Biochemist: The target is a bacterial superinfection exclusion protein, or possibly one domain of it: MTKKLRIWHVPQVPGERMIVEVPDLASARLVLNTLAQYDLFQLEQNIKPDFANAQGLEVLDPATGEWEDWYDDETGLSFEEYCIEGYLDQPTDSE

The starting binder is a nanobody, numbered sequentially along its chain: QVKLQQSGGGLVQPGGSLRLSCAASESHDGDYIMGWYRQAPGNQRELVATISSTGGIYYADSVKGRFTISRDNAKNTVYLQMNNLEPGDTAVYYCNLKQFIGEFGLAEYWGQGTQVTVSS

Here is the predicted structure of the unmutated complex.
Amino acid sequence: MTKKLRIWHVPQVPGERMIVEVPDLASARLVLNTLAQYDLFQLEQNIKPDFANAQGLEVLDPATGEWEDWYDDETGLSFEEYCIEGYLDQPTDSE
Amino acid sequence: QVKLQQSGGGLVQPGGSLRLSCAASESHDGDYIMGWYRQAPGNQRELVATISSTGGIYYADSVKGRFTISRDNAKNTVYLQMNNLEPGDTAVYYCNLKQFIGEFGLAEYWGQGTQVTVSS
Repeated sequence: MTKKLRIWHVPQVPGERMIVEVPDLASARLVLNTLAQYDLFQLEQNIKPDFANAQGLEVLDPATGEWEDWYDDETGLSFEEYCIEGYLDQPTDSE
Repeated sequence: QVKLQQSGGGLVQPGGSLRLSCAASESHDGDYIMGWYRQAPGNQRELVATISSTGGIYYADSVKGRFTISRDNAKNTVYLQMNNLEPGDTAVYYCNLKQFIGEFGLAEYWGQGTQVTVSS
């Protein structure tokens, strides 16, 4: 069964979280990367004077109805660590 | 802008060896993943091997035990030693760099491609 996923993004800490539901981990990375790149683009183009963003991935726990930080079941890594170690670029079984 | 310069491909007989090199024009700041993909005609580009800034190494199952990825930090260069080459290894090999900008920002760079041909 596919777990429900959402990303959150704060373009300037402290601030409110922007929420985007996503269908999978590849989409999660794409959205988070795009938002971070957009923050950097705005800084480089003098649209804003700086940024201090924060980002994350959450998964819905169907038993509690609560969104929790995503961790990989096999490695225990956070989504940031999972991405930095290259797991999303590695082939997966038939997903 | 980082540029990746590849070298080392060519024609080799089955069982032979080649060493690919990929030199980055600038040093890597922050976290990164650097590695090799390959693409044969009519196929999708596939991951061959990576090395991360934390020292993690990945090999595709089809190359484990035959290929070795390594890095020379002083030269900003990654190497792929390819031993016991098979006709199925014939492809254009592309160096790839994923440079992280903060937690999830990703700048991605590709080398120009190096042909490897394994035939008798």

Where do they meet?

Structural biologist: The binder's CDR3 lies against target helices carrying Leu32 to Leu40 and Phe79 to Ile84, and against strand residue Gln55. CDR1 meets target Ile84, while CDR2 reaches target Glu85, Gln90 and Pro91. Every structure and binding effect here is computed, a plausible guess rather than a measurement.

Biochemist: Binder Gly105 grazes target Asn33, Ala36 and Gln37, and binder Ala107 grazes that same glutamine. Would Gly105 to Leu with Ala107 to Arg be a step backward?

Structural biologist: Yes, predicted binding worsens greatly, and no reliable complex emerges. Leucine may crowd the helix, though either replacement could be responsible.

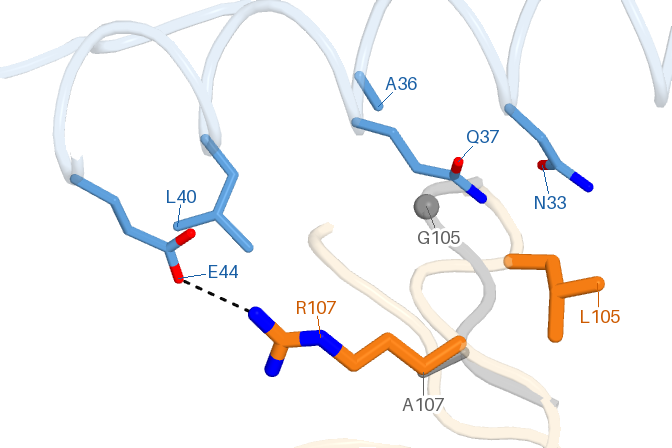
Gly105 to Leu and Ala107 to Arg near target Asn33, Gln37 and Leu40, with old side chains gray, new ones orange and target residues blue. Throughout, dashed lines are the polar contacts of just the one model drawn; the discussion ignores those that don't recur across predictions.

Biochemist: Binder Ser52 hydrogen-bonds to target Glu85, binder Gly56 brushes it, and binder Tyr58 rests on target Gln90 and Pro91. Any penalty from Ser52 to Arg, Gly56 to Thr and Tyr58 to Arg?

Structural biologist: Yes, a large predicted penalty, with no dependable placement. Arginine could pair with glutamate, but may be too long for serine's spot.

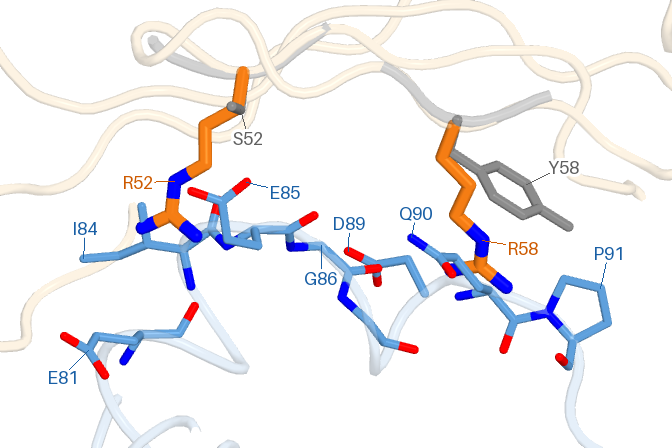
Tyr58 to Arg and Ser52 to Arg, overlaid on the earlier pose near target Glu85, Gln90 and Pro91.

Biochemist: Binder Thr54 also hydrogen-bonds to target Glu85, and binder Phe104 nestles among target Leu32, Gln55, Phe79, Glu80 and Cys83. Are Thr54 to Ile, Phe104 to Tyr and Gly105 to Pro likely to make it stickier?

Structural biologist: No, it is predicted to be far less sticky, and its position is uncertain. Losing threonine's hydroxyl, burying tyrosine's or stiffening the loop could each hurt.

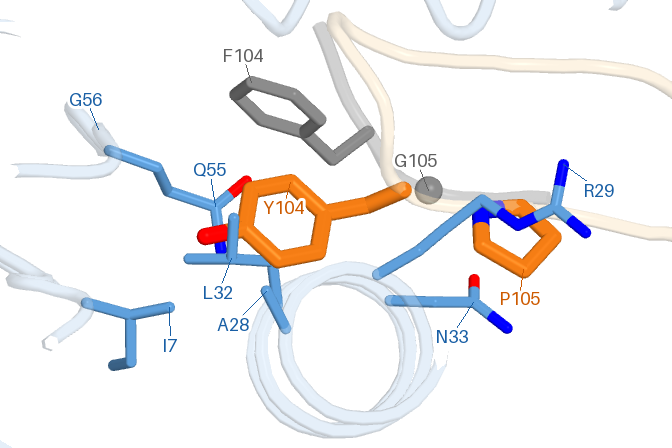
Phe104 to Tyr and Gly105 to Pro, overlaid on the earlier pose near target Leu32, Asn33 and Gln55.

Biochemist: Binder Asp31 touches target Ile84, binder Gly56 skims target Glu85, and binder Glu103 lies against target Glu80. Would Asp31 to Leu, Gly56 to His and Glu103 to Ser set us back?

Structural biologist: No, it's a predicted step forward, and this design becomes the incumbent, the base for further replacements. Leu31 meets target Ile84, His56 lies on target Glu85 and Tyr87, and Ser103 touches target Glu80 without the like charge. Shedding acids beside an acidic surface plausibly helps, as may the added packing.

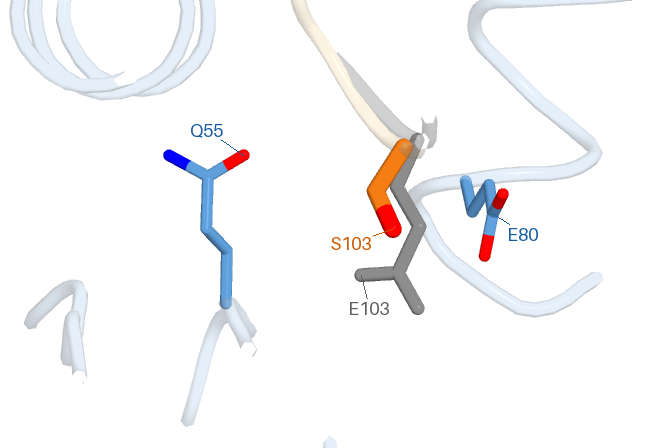
Glu103 to Ser beside target Gln55 and Glu80.

Biochemist: Back to binder Phe104 in its pocket and Gly105 by the helix. Is there a cost to Phe104 to Trp with Gly105 to Asp?

Structural biologist: Yes, a heavy computed cost, and no trustworthy arrangement. Both add bulk where room may be scarce.

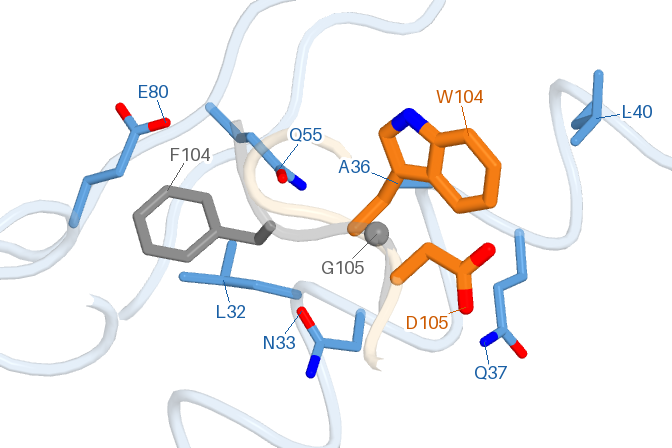
Phe104 to Trp and Gly105 to Asp near target Leu32, Asn33 and Gln55.

Biochemist: Binder His56 contacts target Glu85 and Tyr87, and binder Leu106 hydrogen-bonds through its backbone to target Asn33 and Gln37. Should His56 to Phe and Leu106 to Phe tighten binding?

Structural biologist: Yes, tighter binding is expected, making this the incumbent. Phe56 keeps the same partners, while Phe106 retains the backbone bonds and leans on target Arg29 and Asn33. Binder Phe104 gains target Gly56, though binder Phe100 loses target Cys83. Broader nonpolar contact may explain the gain.

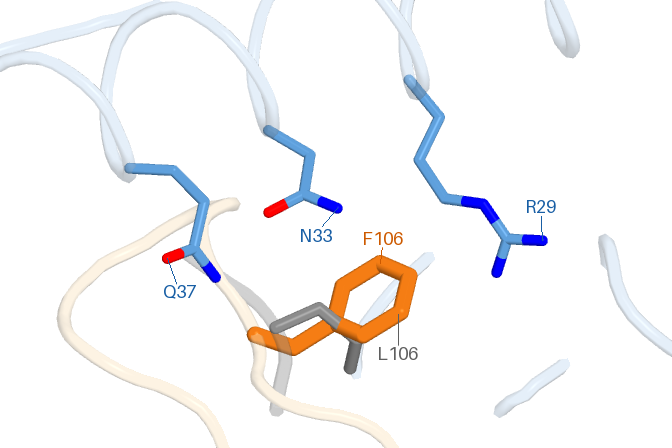
Leu106 to Phe beside target Arg29, Asn33 and Gln37.

Biochemist: Binder Phe56 covers target Glu85 and Tyr87, binder Tyr58 target Gln90 and Pro91, and binder Phe100 target Ile84. Would Phe56 to His, Tyr58 to Arg and Phe100 to Ala lose ground?

Structural biologist: Yes, a great deal in the prediction, which finds no convincing complex. Too much aromatic packing probably goes at once.

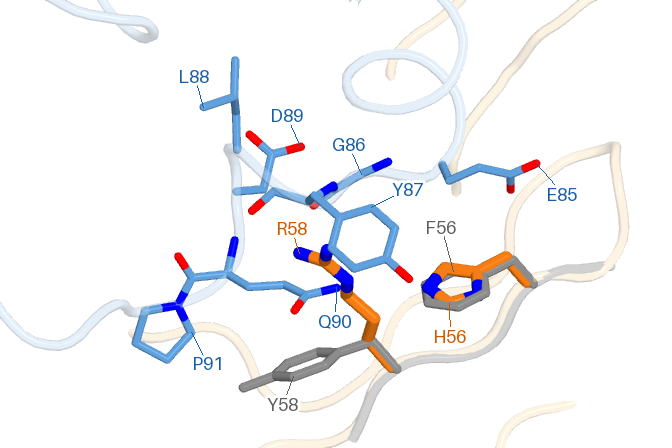
Tyr58 to Arg and Phe56 to His, overlaid on the earlier pose near target Glu85, Tyr87 and Gln90.

Biochemist: Binder Ile33 touches target Ile84. Any penalty from Ile33 to Val, together with Phe56 to Arg at the ring covering target Glu85 and Tyr87?

Structural biologist: Yes, a large modelled penalty. Val33 touches target Gly86 instead, while Arg56 keeps both neighbours and hydrogen-bonds to target Tyr87. Binder Lys98 ends up near the like-charged target Arg29, and binder Phe104 loses target Gly56. Repulsion and poorer hydrophobic packing may outweigh the new bond.

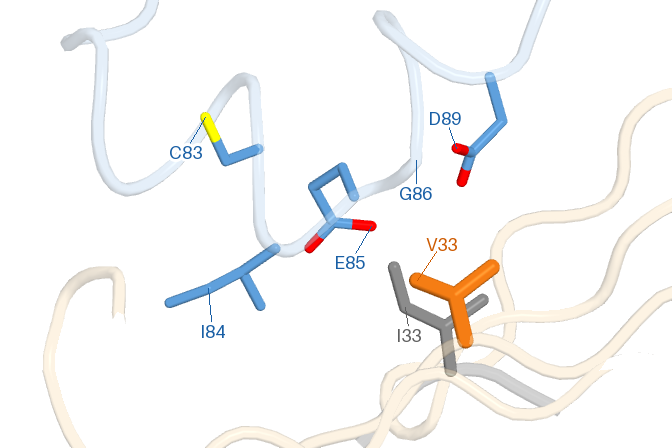
Ile33 to Val near target Ile84 and Gly86.

Biochemist: With binder Ile33 on target Ile84 and binder Ser52 bonded to target Glu85, is Ile33 to Val plus Ser52 to Leu likely to be stickier?

Structural biologist: No, far less sticky by prediction, without a settled position. Leucine cannot supply serine's hydrogen bond, and valine may again fall short.

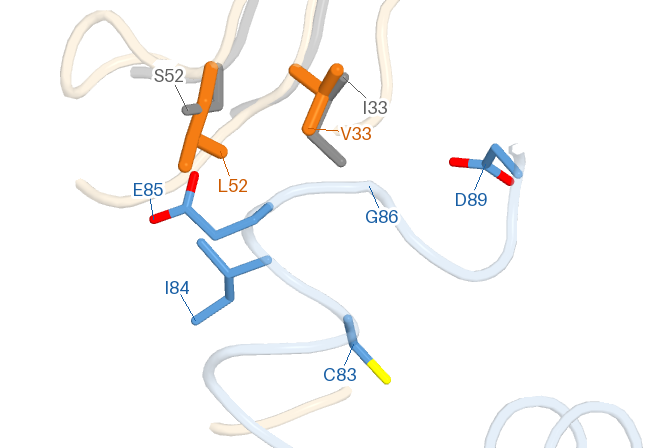
Ile33 to Val and Ser52 to Leu, overlaid on the earlier pose near target Ile84 and Glu85.

Biochemist: Binder Ile101 touches target Leu40, binder Ser103 hydrogen-bonds to target Glu80, and binder Phe106 lies on target Arg29 and Asn33. Would Ile101 to Phe, Ser103 to Arg and Phe106 to Leu be a step backward?

Structural biologist: Yes, computed binding worsens sharply. The complex is too uncertain for its contacts to say why.

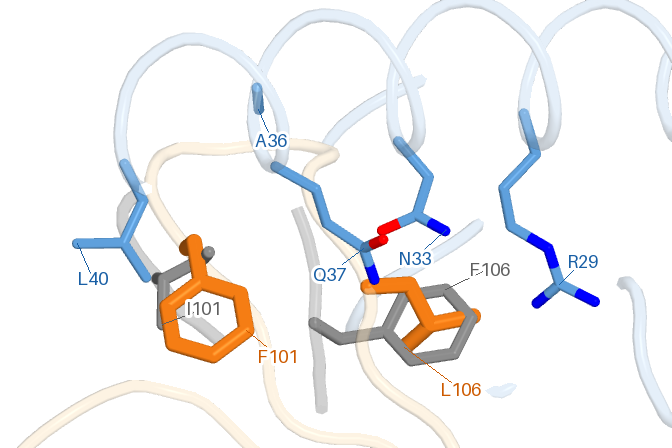
Phe106 to Leu and Ile101 to Phe near target Arg29, Asn33 and Leu40.

Biochemist: Binder Ser52 bonds to target Glu85, and binder Ala107 just reaches target Gln37. Any cost to Ser52 to Leu with Ala107 to Glu?

Structural biologist: Yes, a steep predicted cost, with no reliable placement. The missing hydroxyl is again a suspect, although the added acid may contribute.

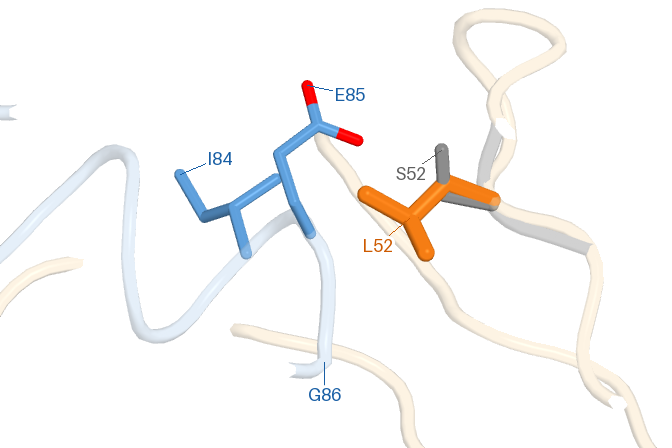
Ser52 to Leu, overlaid on the earlier pose near target Ile84, Glu85 and Gly86.

Biochemist: Binder Tyr58 rests on target Gln90 and Pro91, and binder Ile101 on target Leu40. Should Tyr58 to Leu and Ile101 to Ser strengthen the grip?

Structural biologist: No, a much weaker grip is expected, and the binder finds no clear seat. Both side chains shrink, probably giving up packing at two separate patches.

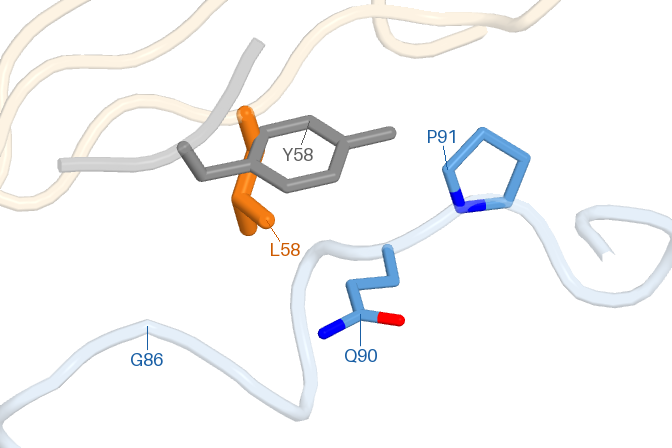
Tyr58 to Leu near target Gly86, Gln90 and Pro91.

Biochemist: Binder Phe104 fills the pocket around target Leu32, Phe79 and Cys83, and binder Ala107 still grazes target Gln37. Would Phe104 to Ile and Ala107 to Lys lose ground?

Structural biologist: No, this design gains ground in the prediction and becomes the incumbent. Ile104 keeps the pocket, apart from target Gly56, and adds a backbone hydrogen bond to target Gln55. Lys107 reaches target Leu40. Binder Ile101 gains target Gln37, Phe51 and a backbone bond to Asn53, while binder Tyr58 and Ser103 lose their packing on target Pro91 and Glu80, respectively. A smaller pocket residue may let the loop settle against the strand, but lysine could share the credit.

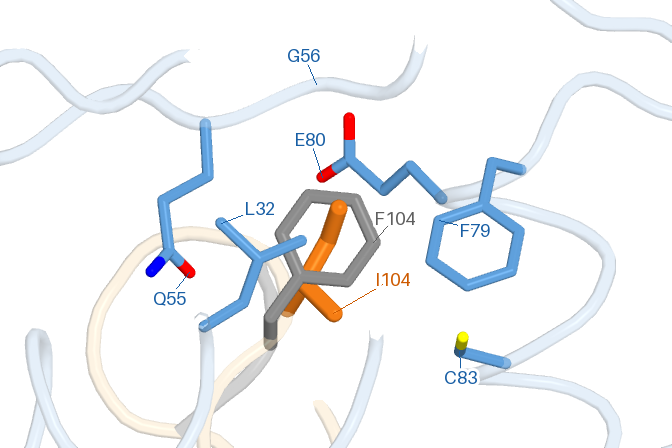
Phe104 to Ile among target Leu32, Gln55, Phe79 and Cys83.

Biochemist: Binder Ile101 now touches target Ala36, Gln37, Leu40 and Phe51 and bonds to Asn53, while binder Ile104 occupies the pocket and bonds to target Gln55. Any penalty from Ile101 to Pro with Ile104 to Phe?

Structural biologist: Yes, a severe predicted one, leaving no credible complex. Proline lacks a backbone amide hydrogen and restricts the loop, so it may break the pairing with the target. The returning ring could add to that.

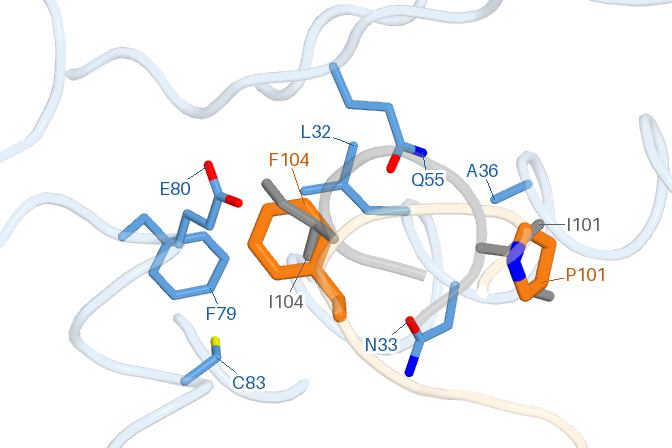
Ile104 to Phe and Ile101 to Pro near target Leu32, Ala36, Gln55 and Phe79.

Biochemist: Binder Phe56 lies over target Glu85 and Tyr87, and binder Tyr58 against target Gln90. Might Phe56 to His and Tyr58 to Arg make it stickier?

Structural biologist: No, it is modelled as less sticky. His56 keeps both partners, and Arg58 touches target Gly86, Tyr87 and Gln90, hydrogen-bonding to the last. Binder Lys107 loses target Leu40. The contacts don't readily explain the decline, though the less polar rings may simply suit this patch better.

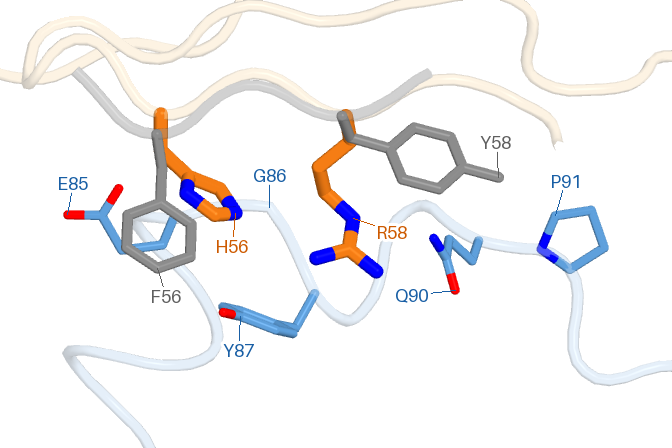
Tyr58 to Arg and Phe56 to His beside target Glu85, Tyr87 and Gln90.

Biochemist: With binder Tyr58 on target Gln90 and binder Ile104 in the pocket, would Tyr58 to Arg and Ile104 to Phe be a step backward?

Structural biologist: Yes, a long one by prediction. Arg58 moves onto target Gly86 and bonds to its backbone. Phe104 regains target Gly56, and binder Ser103 target Glu80, but the backbone bond from position 104 to target Gln55 disappears. So do those from binder Ile101 and Ser103 to target Asn53, along with Ile101's contact with target Phe51. The ring probably holds the loop off the strand, although arginine may also hurt.

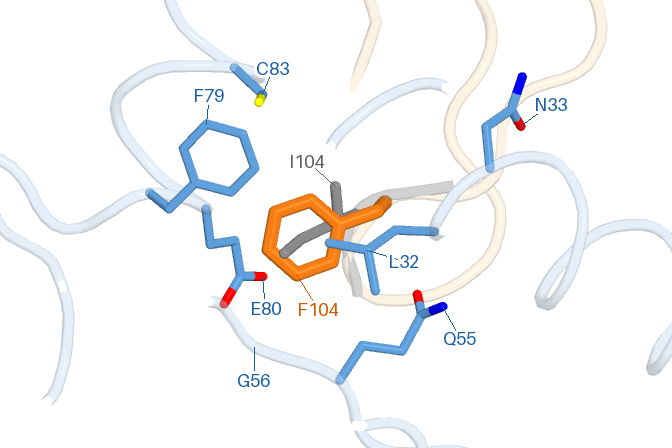
Ile104 to Phe among target Leu32, Gln55, Gly56 and Phe79.

Biochemist: Binder Ile33 meets target Ile84, and binder Gly105 now bonds through its backbone to target Gln55. Any cost to Ile33 to Leu with Gly105 to Lys?

Structural biologist: Yes, a large computed cost, with no well-defined complex. There may be no room for a side chain at position 105, though reshaping position 33 could matter too.

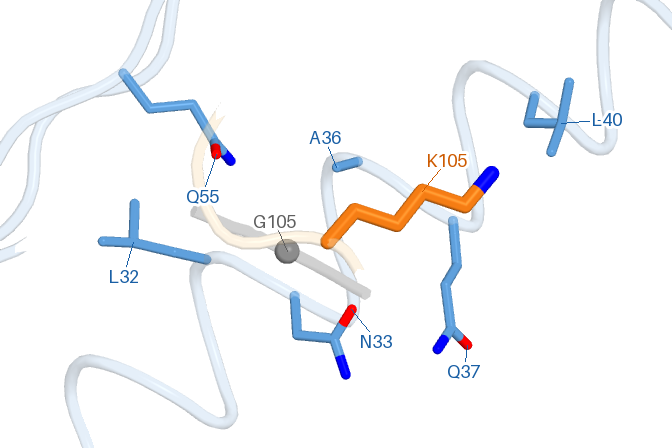
Gly105 to Lys near target Asn33, Ala36, Gln37 and Gln55.

Biochemist: Which design comes out best?

Structural biologist: The incumbent carrying Leu31, Phe56, Ser103, Ile104, Phe106 and Lys107. It is predicted to bind far better than the starting nanobody, with moderate confidence in the interface: QVKLQQSGGGLVQPGGSLRLSCAASESHDGLYIMGWYRQAPGNQRELVATISSTGFIYYADSVKGRFTISRDNAKNTVYLQMNNLEPGDTAVYYCNLKQFIGSIGFKEYWGQGTQVTVSS

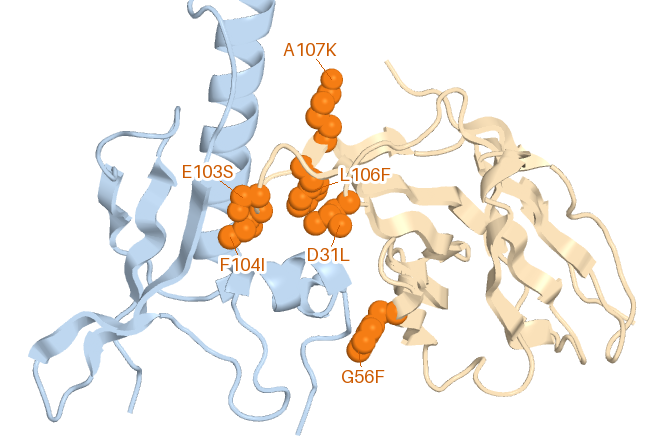
The whole final complex, with the target pale blue, the binder pale orange and side chains that differ from the start as orange spheres.

Biochemist: So what does this target want from a binder?

Structural biologist: The predictions favor a CDR3 whose backbone bonds to target Asn53, Gln55, Asn33 and Gln37. That goes with isoleucines at binder positions 101 and 104, a small neutral residue at 103, glycine at 105 and an aromatic at 106. Binder Lys107 lies on target Leu40, and binder Lys98 forms a salt bridge with target Asp89.

Elsewhere they favor hydrophobic binder residues 31, 33 and 100 around target Ile84, small hydroxyl side chains at binder 52 and 54 for target Glu85, and aromatics at binder 56 and 58 against target Tyr87 and Gln90.

Because the replacements come in groups, each preference is an inference. On the binder, the predictions argue against bulk at 52 or 105, large rings at 104, proline within this stretch of CDR3, arginine at 58 and an acid facing target Glu80.